Editing an Antibody Fv Against a Bacterial Acyl Carrier Protein

The target was an acyl carrier protein from Bacillota, and the binder was an antibody Fv, a paired heavy-chain and light-chain variable domain.

Target sequence: MTTFERVKNIIVDSLSCDADQVTLEANLKEDLDADSLEAVELIMAIEDEFGIEIPDEVSTTISTVQQIVDYIDQNA
Starting design: VH: EVQLQQSGAELVKPGASVKLSCKASGYTFTSYVMHWVKQRPGRGLEWIGRIYPKNGEVKYNLKFKSKATLTVDKPSSTAYMQLSSLTSEDSAVYYCARAGYVFGAGMDYWGQGTTLTVSS VL: QAVVTQESALTTSPGETVTLTCRSSTGAVTTSNYANWVQEKPRHLFTGLIGGRNIRVPGVPARFSGSLIGNKAALTITGAQTEDEAIYFCALRYRSVYVFGGGTKLTVL

Residues are numbered sequentially along each chain as shown. All structures here are modelled, and every change in binding is a prediction that no experiment has tested.

The site was largely helical and rich in acids, with Asp13, Asp35, Glu38, Glu41, Asp48 and Asp56 of the target surrounding a greasy strip that included Leu15, Leu37, Val40 and Met44. Ser36 lies in the motif where acyl carrier proteins carry their phosphopantetheine arm. In the starting model, heavy-chain Arg50, Lys54 and Lys59 formed salt bridges with target Glu41, Asp56 and Asp35. Light-chain Arg53 paired with Asp13 and Glu49, Arg93 with Glu41, and Arg95 with Glu38. Light-chain Thr31, Ser32 and Tyr34 added hydrogen bonds around Asp13 and Ser14.

Each design below changed one or two residues of the parent, the best design so far. The starting design was the first parent.

1. The light-chain edit S32K, in CDR-L1, was expected to reduce affinity, so the parent stayed as it was. Ser32 had hydrogen-bonded to target Asp13 and packed against it. The variant's pose was too uncertain to show what Lys32 did instead. A lysine beside an aspartate looks favorable on charge, but its greater length may have cost more than the charge returned.

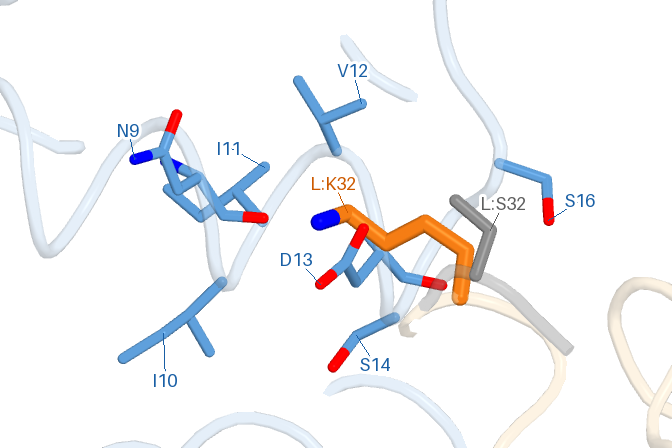
Close-up of light-chain S32K laid onto the parent's pose, with the old side chain in gray, the new one in orange and target residues, including Asp13 and Ser14, in blue. The close-ups each come from a single predicted structure, whose polar contacts are dashed; the discussion ignores those that don't recur across predictions.

2. The heavy-chain edit V33I, in CDR-H1, was expected to leave affinity about unchanged, and it was not carried forward. Val33 had only grazed target Leu37 and Glu41, whereas the larger Ile33 packed against both. Meanwhile heavy-chain Tyr52 lost its packing on Leu37, which may have offset the gain.

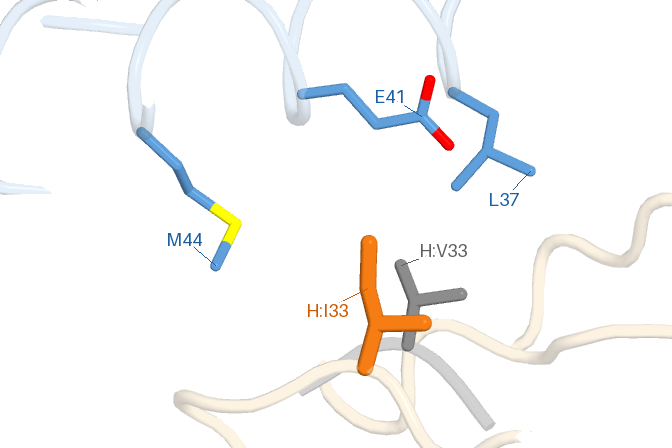
Close-up of heavy-chain V33I with target Leu37, Glu41 and Met44.

3. The light-chain edit T31I, in CDR-L1, was expected to reduce affinity, and the parent was kept. Thr31 had hydrogen-bonded to target Asp13. No dependable model of Ile31's contacts emerged, but its side chain is purely hydrocarbon and cannot form that bond, a likely reason for the loss.

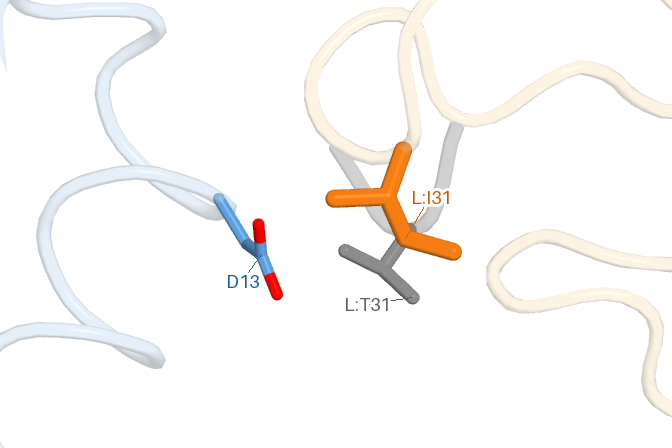
Close-up of light-chain T31I with target Asp13.

4. The light-chain pair T31K + R53G, in CDR-L1 and CDR-L2, was expected to reduce affinity, and neither edit was retained. In the parent, Thr31 hydrogen-bonded to Asp13, while Arg53 formed salt bridges with Asp13 and Glu49. The new contacts could not be modelled reliably. Glycine has no side chain with which to replace arginine's charge, which may have contributed, but the pair does not show which edit did the harm.

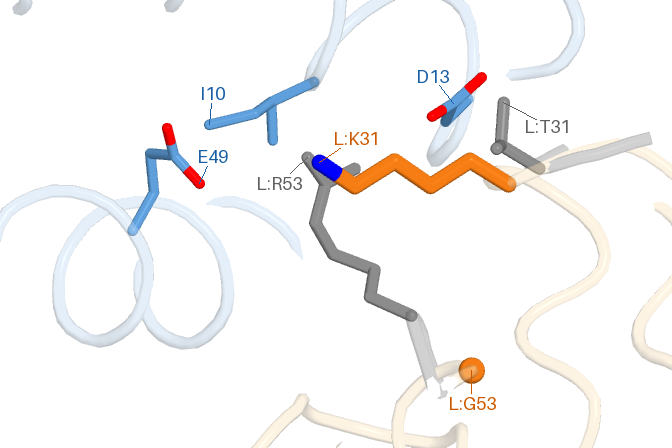
Close-up of light-chain T31K + R53G laid onto the parent's pose, with target Ile10, Asp13 and Glu49.

5. The heavy-chain edit G104R, in CDR-H3, was expected to reduce affinity, leaving the parent unchanged. Gly104 had made no steady contact with the target, and the position of Arg104 was unclear. The contacts therefore do not explain the result, although a long, charged side chain may have been hard for the loop to accommodate.

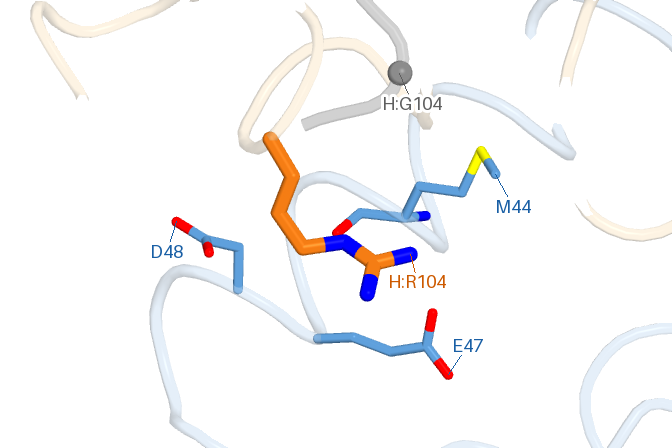
Close-up of heavy-chain G104R laid onto the parent's pose, with target Met44, Glu47 and Asp48.

6. The pair heavy-chain E57L + light-chain S96N, in CDR-H2 and CDR-L3, was expected to reduce affinity, and both edits were dropped. Glu57 had packed on target Ser36, while Ser96 had hydrogen-bonded to Glu38 and packed against it. With the variant's interface unresolved, the loss cannot be assigned to either edit.

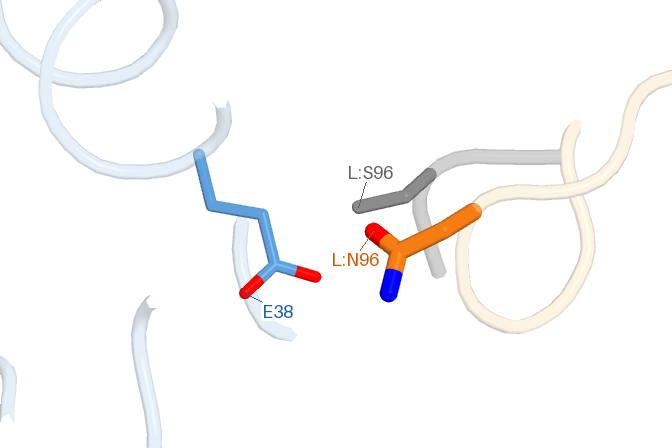
Close-up of light-chain S96N, from the pair with heavy-chain E57L, laid onto the parent's pose with target Glu38.

7. The light-chain edit S96H, in CDR-L3, was expected to reduce affinity, and the parent stood. This design tested position 96 alone, where the small, polar Ser96 had bonded to and packed on target Glu38. The model did not settle where His96 would sit, but its larger ring may have fitted poorly in serine's place.

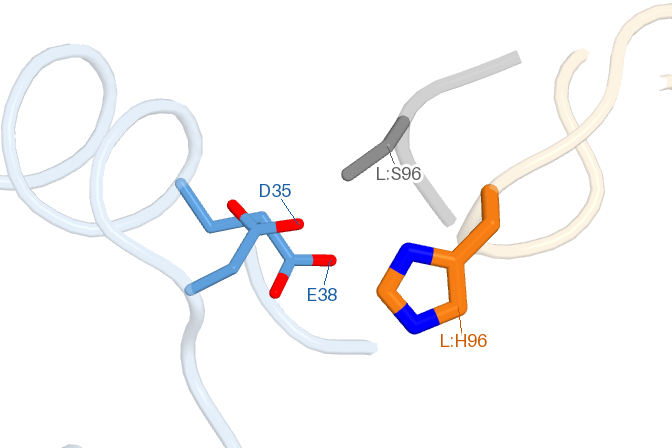
Close-up of light-chain S96H with target Asp35 and Glu38.

8. The heavy-chain pair E57Y + K59R, in CDR-H2, was expected to reduce affinity, so neither edit entered the parent. Glu57 had packed on target Ser36, and Lys59 had formed a salt bridge with Asp35. Arginine keeps lysine's positive charge, so loss of charge at position 59 is not the explanation. The uncertain pose leaves the two edits' effects entangled.

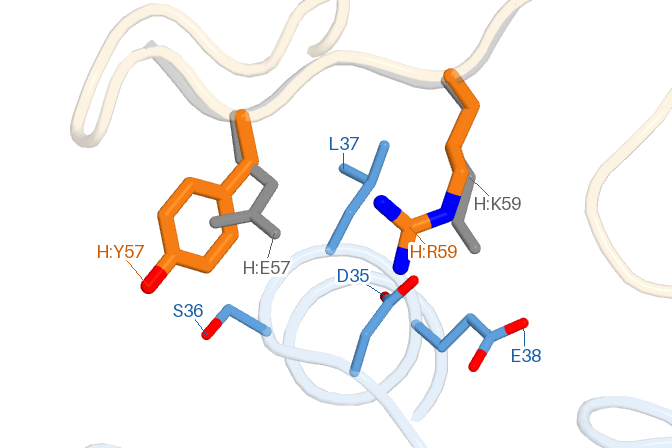
Close-up of heavy-chain E57Y + K59R laid onto the parent's pose, with target Asp35, Ser36, Leu37 and Glu38.

9. The heavy-chain edit F103N, in CDR-H3, was expected to reduce affinity, and the parent was not altered. Phe103 had touched target Glu41 only lightly, and Asn103 could not be placed with confidence. Asparagine gives up a large aromatic surface, a possible cause, though the parent's slight contact accounts for little by itself.

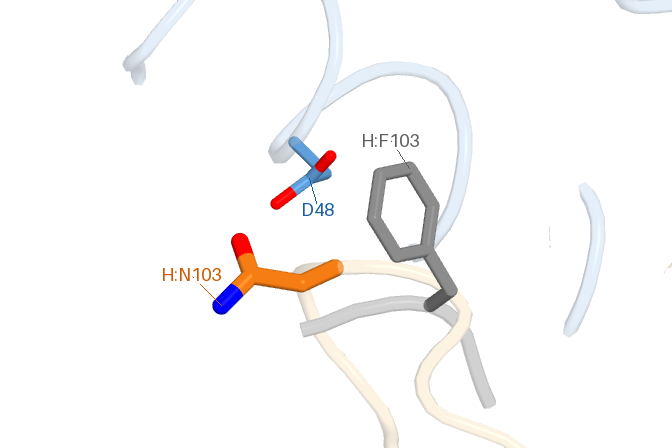
Close-up of heavy-chain F103N laid onto the parent's pose, with target Asp48.

10. The heavy-chain edit N55H, in CDR-H2, was expected to enhance affinity, and it was carried into the parent. Neither Asn55 nor His55 held a steady contact with the target. The recorded gain was nearby, where heavy-chain Glu57 now packed on Leu37 as well. That is a modest change, and the contacts explain the improvement only in part.

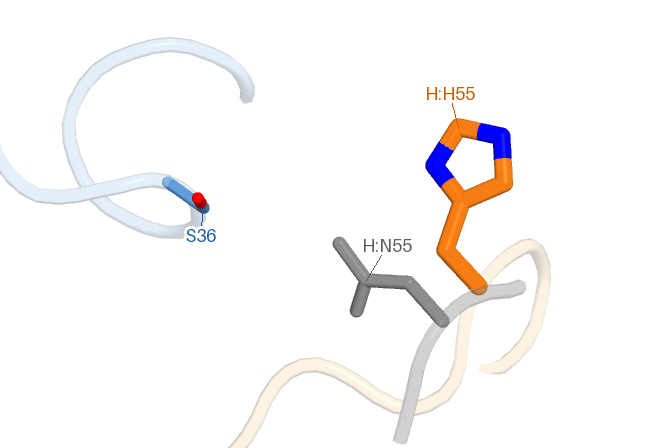
Close-up of heavy-chain N55H with target Ser36.

11. The pair heavy-chain V102G + light-chain R53K, in CDR-H3 and CDR-L2, was expected to enhance affinity strongly, and both edits joined N55H in the parent. Val102 had packed on target Asp48; Gly102 only brushed Glu41, Met44, Ala45 and Asp48. Arg53, modelled in this parent with a salt bridge to Asp48, gave way to a Lys53 that lightly touched Asp13. Elsewhere on the heavy chain, His55 gained a hydrogen bond to Asp56, Tyr101 gained one to Glu47, and Phe103 packed on Leu15. Some light-chain contacts from Ser32, Arg93 and Arg95 disappeared. The small glycine may have let the neighboring aromatics settle better, but the two edits were never separated.

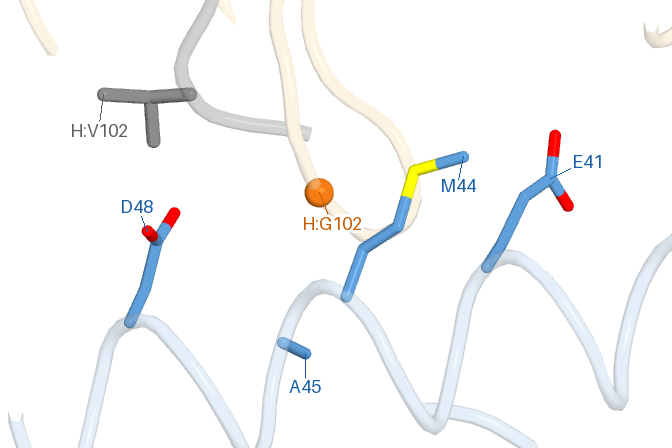
Close-up of heavy-chain V102G, from the pair with light-chain R53K, with the old binder laid onto the new pose and target Glu41, Met44, Ala45 and Asp48.

12. The light-chain edit S32G, in CDR-L1, was expected to reduce affinity, and the parent kept its serine. Ser32's side chain had hydrogen-bonded to both the backbone and the side chain of target Asp13; Gly32 offered only a bond from its own backbone. Light-chain Arg93, Arg95 and Ser96 gained contacts, but heavy-chain His55 lost its bond to Asp56, and Phe103 lost its packing on Leu15 and Glu38. Removing the serine's polar group probably contributed.

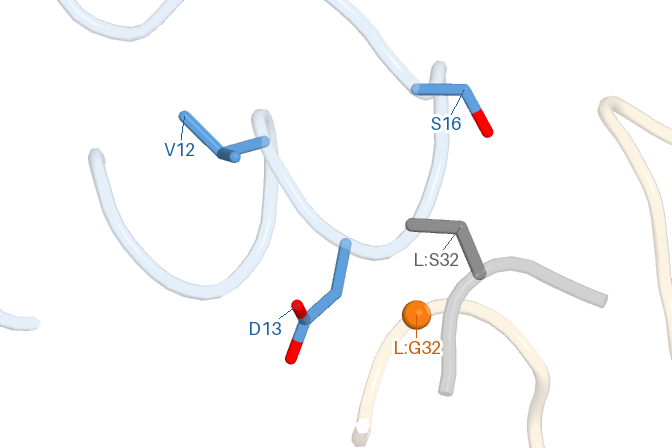
Close-up of light-chain S32G with target Val12, Asp13 and Ser16.

13. The heavy-chain pair Y101P + F103P, in CDR-H3, was expected to reduce affinity strongly, and the parent remained in place. Tyr101 had packed on target Met44 and hydrogen-bonded to Glu47, while Phe103 had covered Ser14, Leu15, Glu38, Glu41 and Leu42. Pro101 merely grazed Met44, and Pro103 kept only Glu41. Light-chain Tyr34 also lost its contacts with Asp13 and Ser14, though Arg93 gained a bond to the backbone of Ser14. The loss of two aromatic side chains plausibly explains much of this, without showing which mattered more.

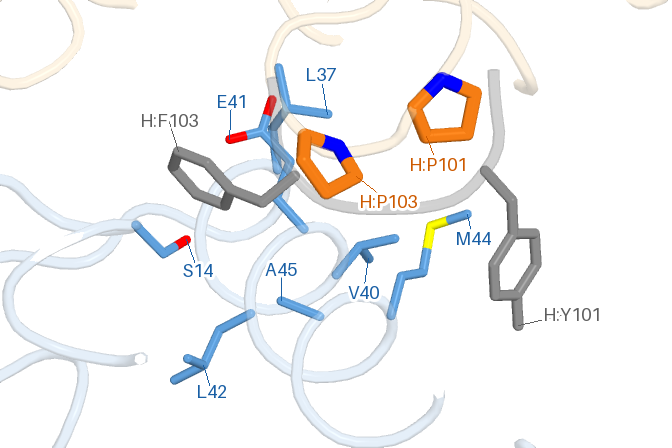
Close-up of heavy-chain Y101P + F103P with target residues including Leu37, Glu41, Leu42 and Met44.

14. The heavy-chain edit K54E, in CDR-H2, was expected to reduce affinity strongly, and it was rejected. Lys54, which had bridged to target Asp56 in the starting model, only skimmed that residue in the current parent. Glu54 had no trustworthy modelled position, but it reversed the charge near an acid, so repulsion is a reasonable inference.

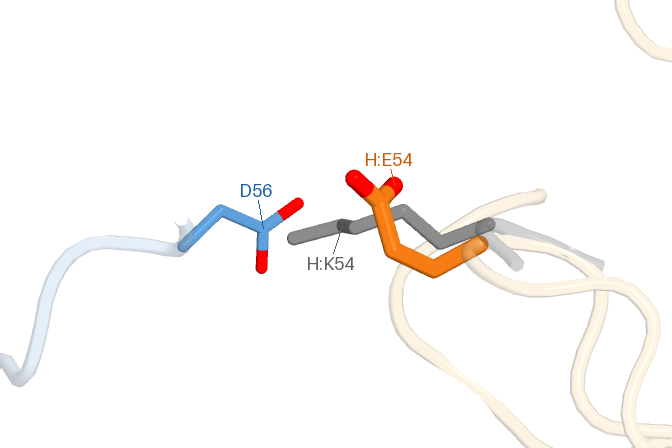
Close-up of heavy-chain K54E laid onto the parent's pose, with target Asp56.

15. The light-chain edit R93K, in CDR-L3, was expected to reduce affinity strongly, so Arg93 stayed in the parent. Arg93 had formed a salt bridge with target Glu41; Lys93 instead hydrogen-bonded to the backbone of Ser14. Light-chain Ser32, Arg95 and Ser96 gained contacts, yet heavy-chain Phe103 lost its packing on Leu15, Glu38 and Leu42. Since both side chains are positive, charge alone evidently did not meet the need here.

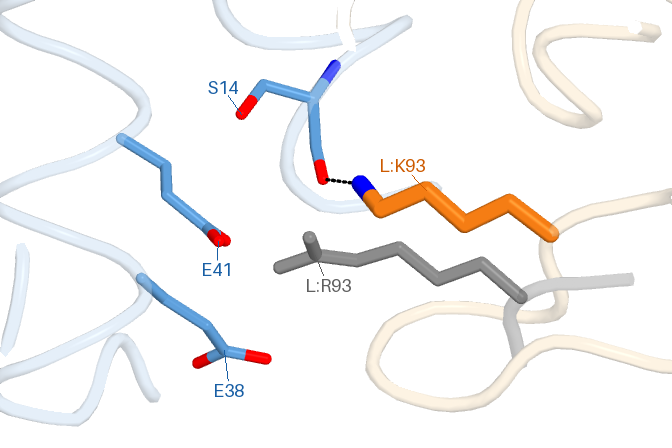
Close-up of light-chain R93K with target Ser14, Glu38 and Glu41.

16. The heavy-chain edit K59I, in CDR-H2, was expected to reduce affinity strongly, and the parent retained Lys59. That lysine had formed a salt bridge with target Asp35, whereas Ile59 packed on Leu37. The whole pose shifted, and Phe103 lost its packing on Leu15 and Leu42. The uncharged isoleucine could not replace the salt bridge, and its new greasy contact apparently did not compensate.

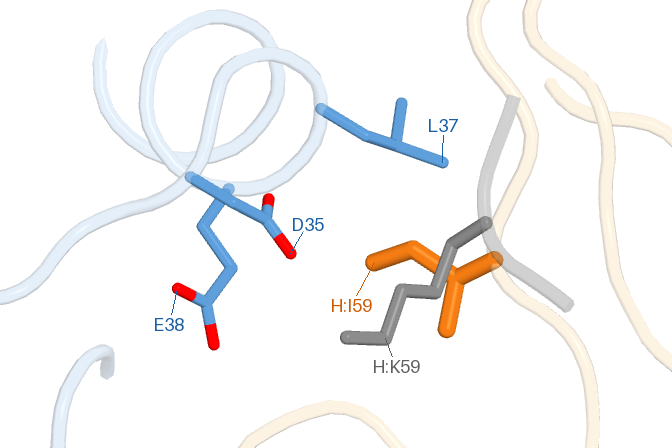
Close-up of heavy-chain K59I with target Asp35, Leu37 and Glu38.

17. The heavy-chain pair Y101H + G102K, in CDR-H3, was expected to reduce affinity strongly, and neither edit was adopted. His101 kept the packing on target Met44 but lost the hydrogen bond to Glu47. Lys102 packed on Asp48 and bonded to it through its backbone. Light-chain Ser32 and Lys53 gained contacts with Asp13, while Phe103 lost Ser14, Leu15 and Glu38. The new polar contacts may not have repaid that lost packing, and the effects of the two edits remain joined.

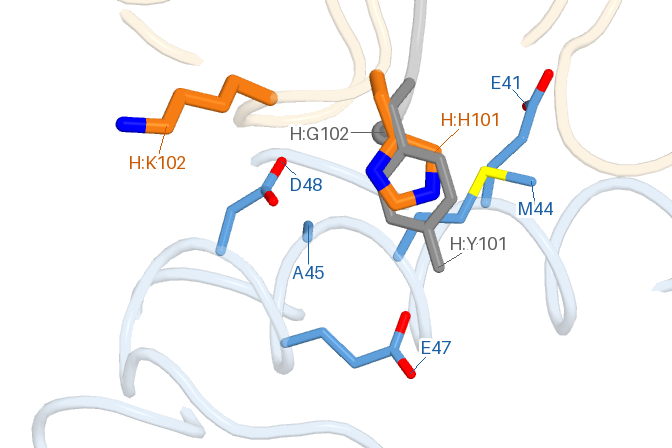
Close-up of heavy-chain Y101H + G102K with target Glu41, Met44, Ala45, Glu47 and Asp48.

The best design overall was therefore the starting antibody with heavy-chain N55H and V102G and light-chain R53K. Its affinity was expected to be strongly enhanced relative to the start, and its interface was modelled with confidence.

Final design: VH: EVQLQQSGAELVKPGASVKLSCKASGYTFTSYVMHWVKQRPGRGLEWIGRIYPKHGEVKYNLKFKSKATLTVDKPSSTAYMQLSSLTSEDSAVYYCARAGYGFGAGMDYWGQGTTLTVSS VL: QAVVTQESALTTSPGETVTLTCRSSTGAVTTSNYANWVQEKPRHLFTGLIGGKNIRVPGVPARFSGSLIGNKAALTITGAQTEDEAIYFCALRYRSVYVFGGGTKLTVL

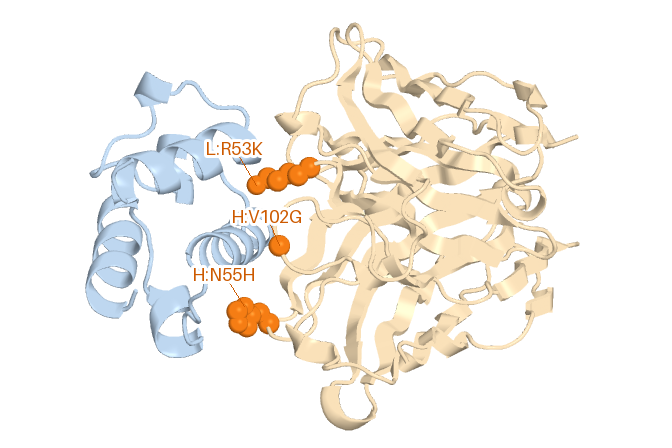
The whole final complex, with the target in pale blue, the binder in pale orange and the side chains that differ from the start as orange spheres.

For this target, the predictions favor positive side chains set against its acids. Heavy-chain Lys59 faced Asp35, and replacing it with isoleucine was costly; heavy-chain Lys54 lay near Asp56, where a negative charge should be avoided. Light-chain Arg93 paired with Glu41, and even lysine was a poor substitute. Heavy-chain Arg50 and light-chain Arg95 also formed salt bridges, but were never varied.

The heavy-chain CDR-H3 loop appears to need aromatic side chains at 101 and 103, over Met44 and the Leu15 to Leu42 surface. Asparagine at 103 was unfavorable alone, while the other replacements at these two positions came only in pairs. Glycine at 102 belonged to the strongest improvement, although its share is unknown, and arginine at 104 is best avoided. Histidine at 55 was favored on its own.

Around Asp13 and Glu38, the light chain seems to want small, polar residues: threonine at 31 and serine at 32 and 96. Greasy, bulky or missing side chains there did not help. Light-chain position 53 accepted lysine in a successful pair, but glycine there appeared only in an unfavorable one. Heavy-chain Glu57 is best kept for now, since both of its replacements were tested only alongside other edits.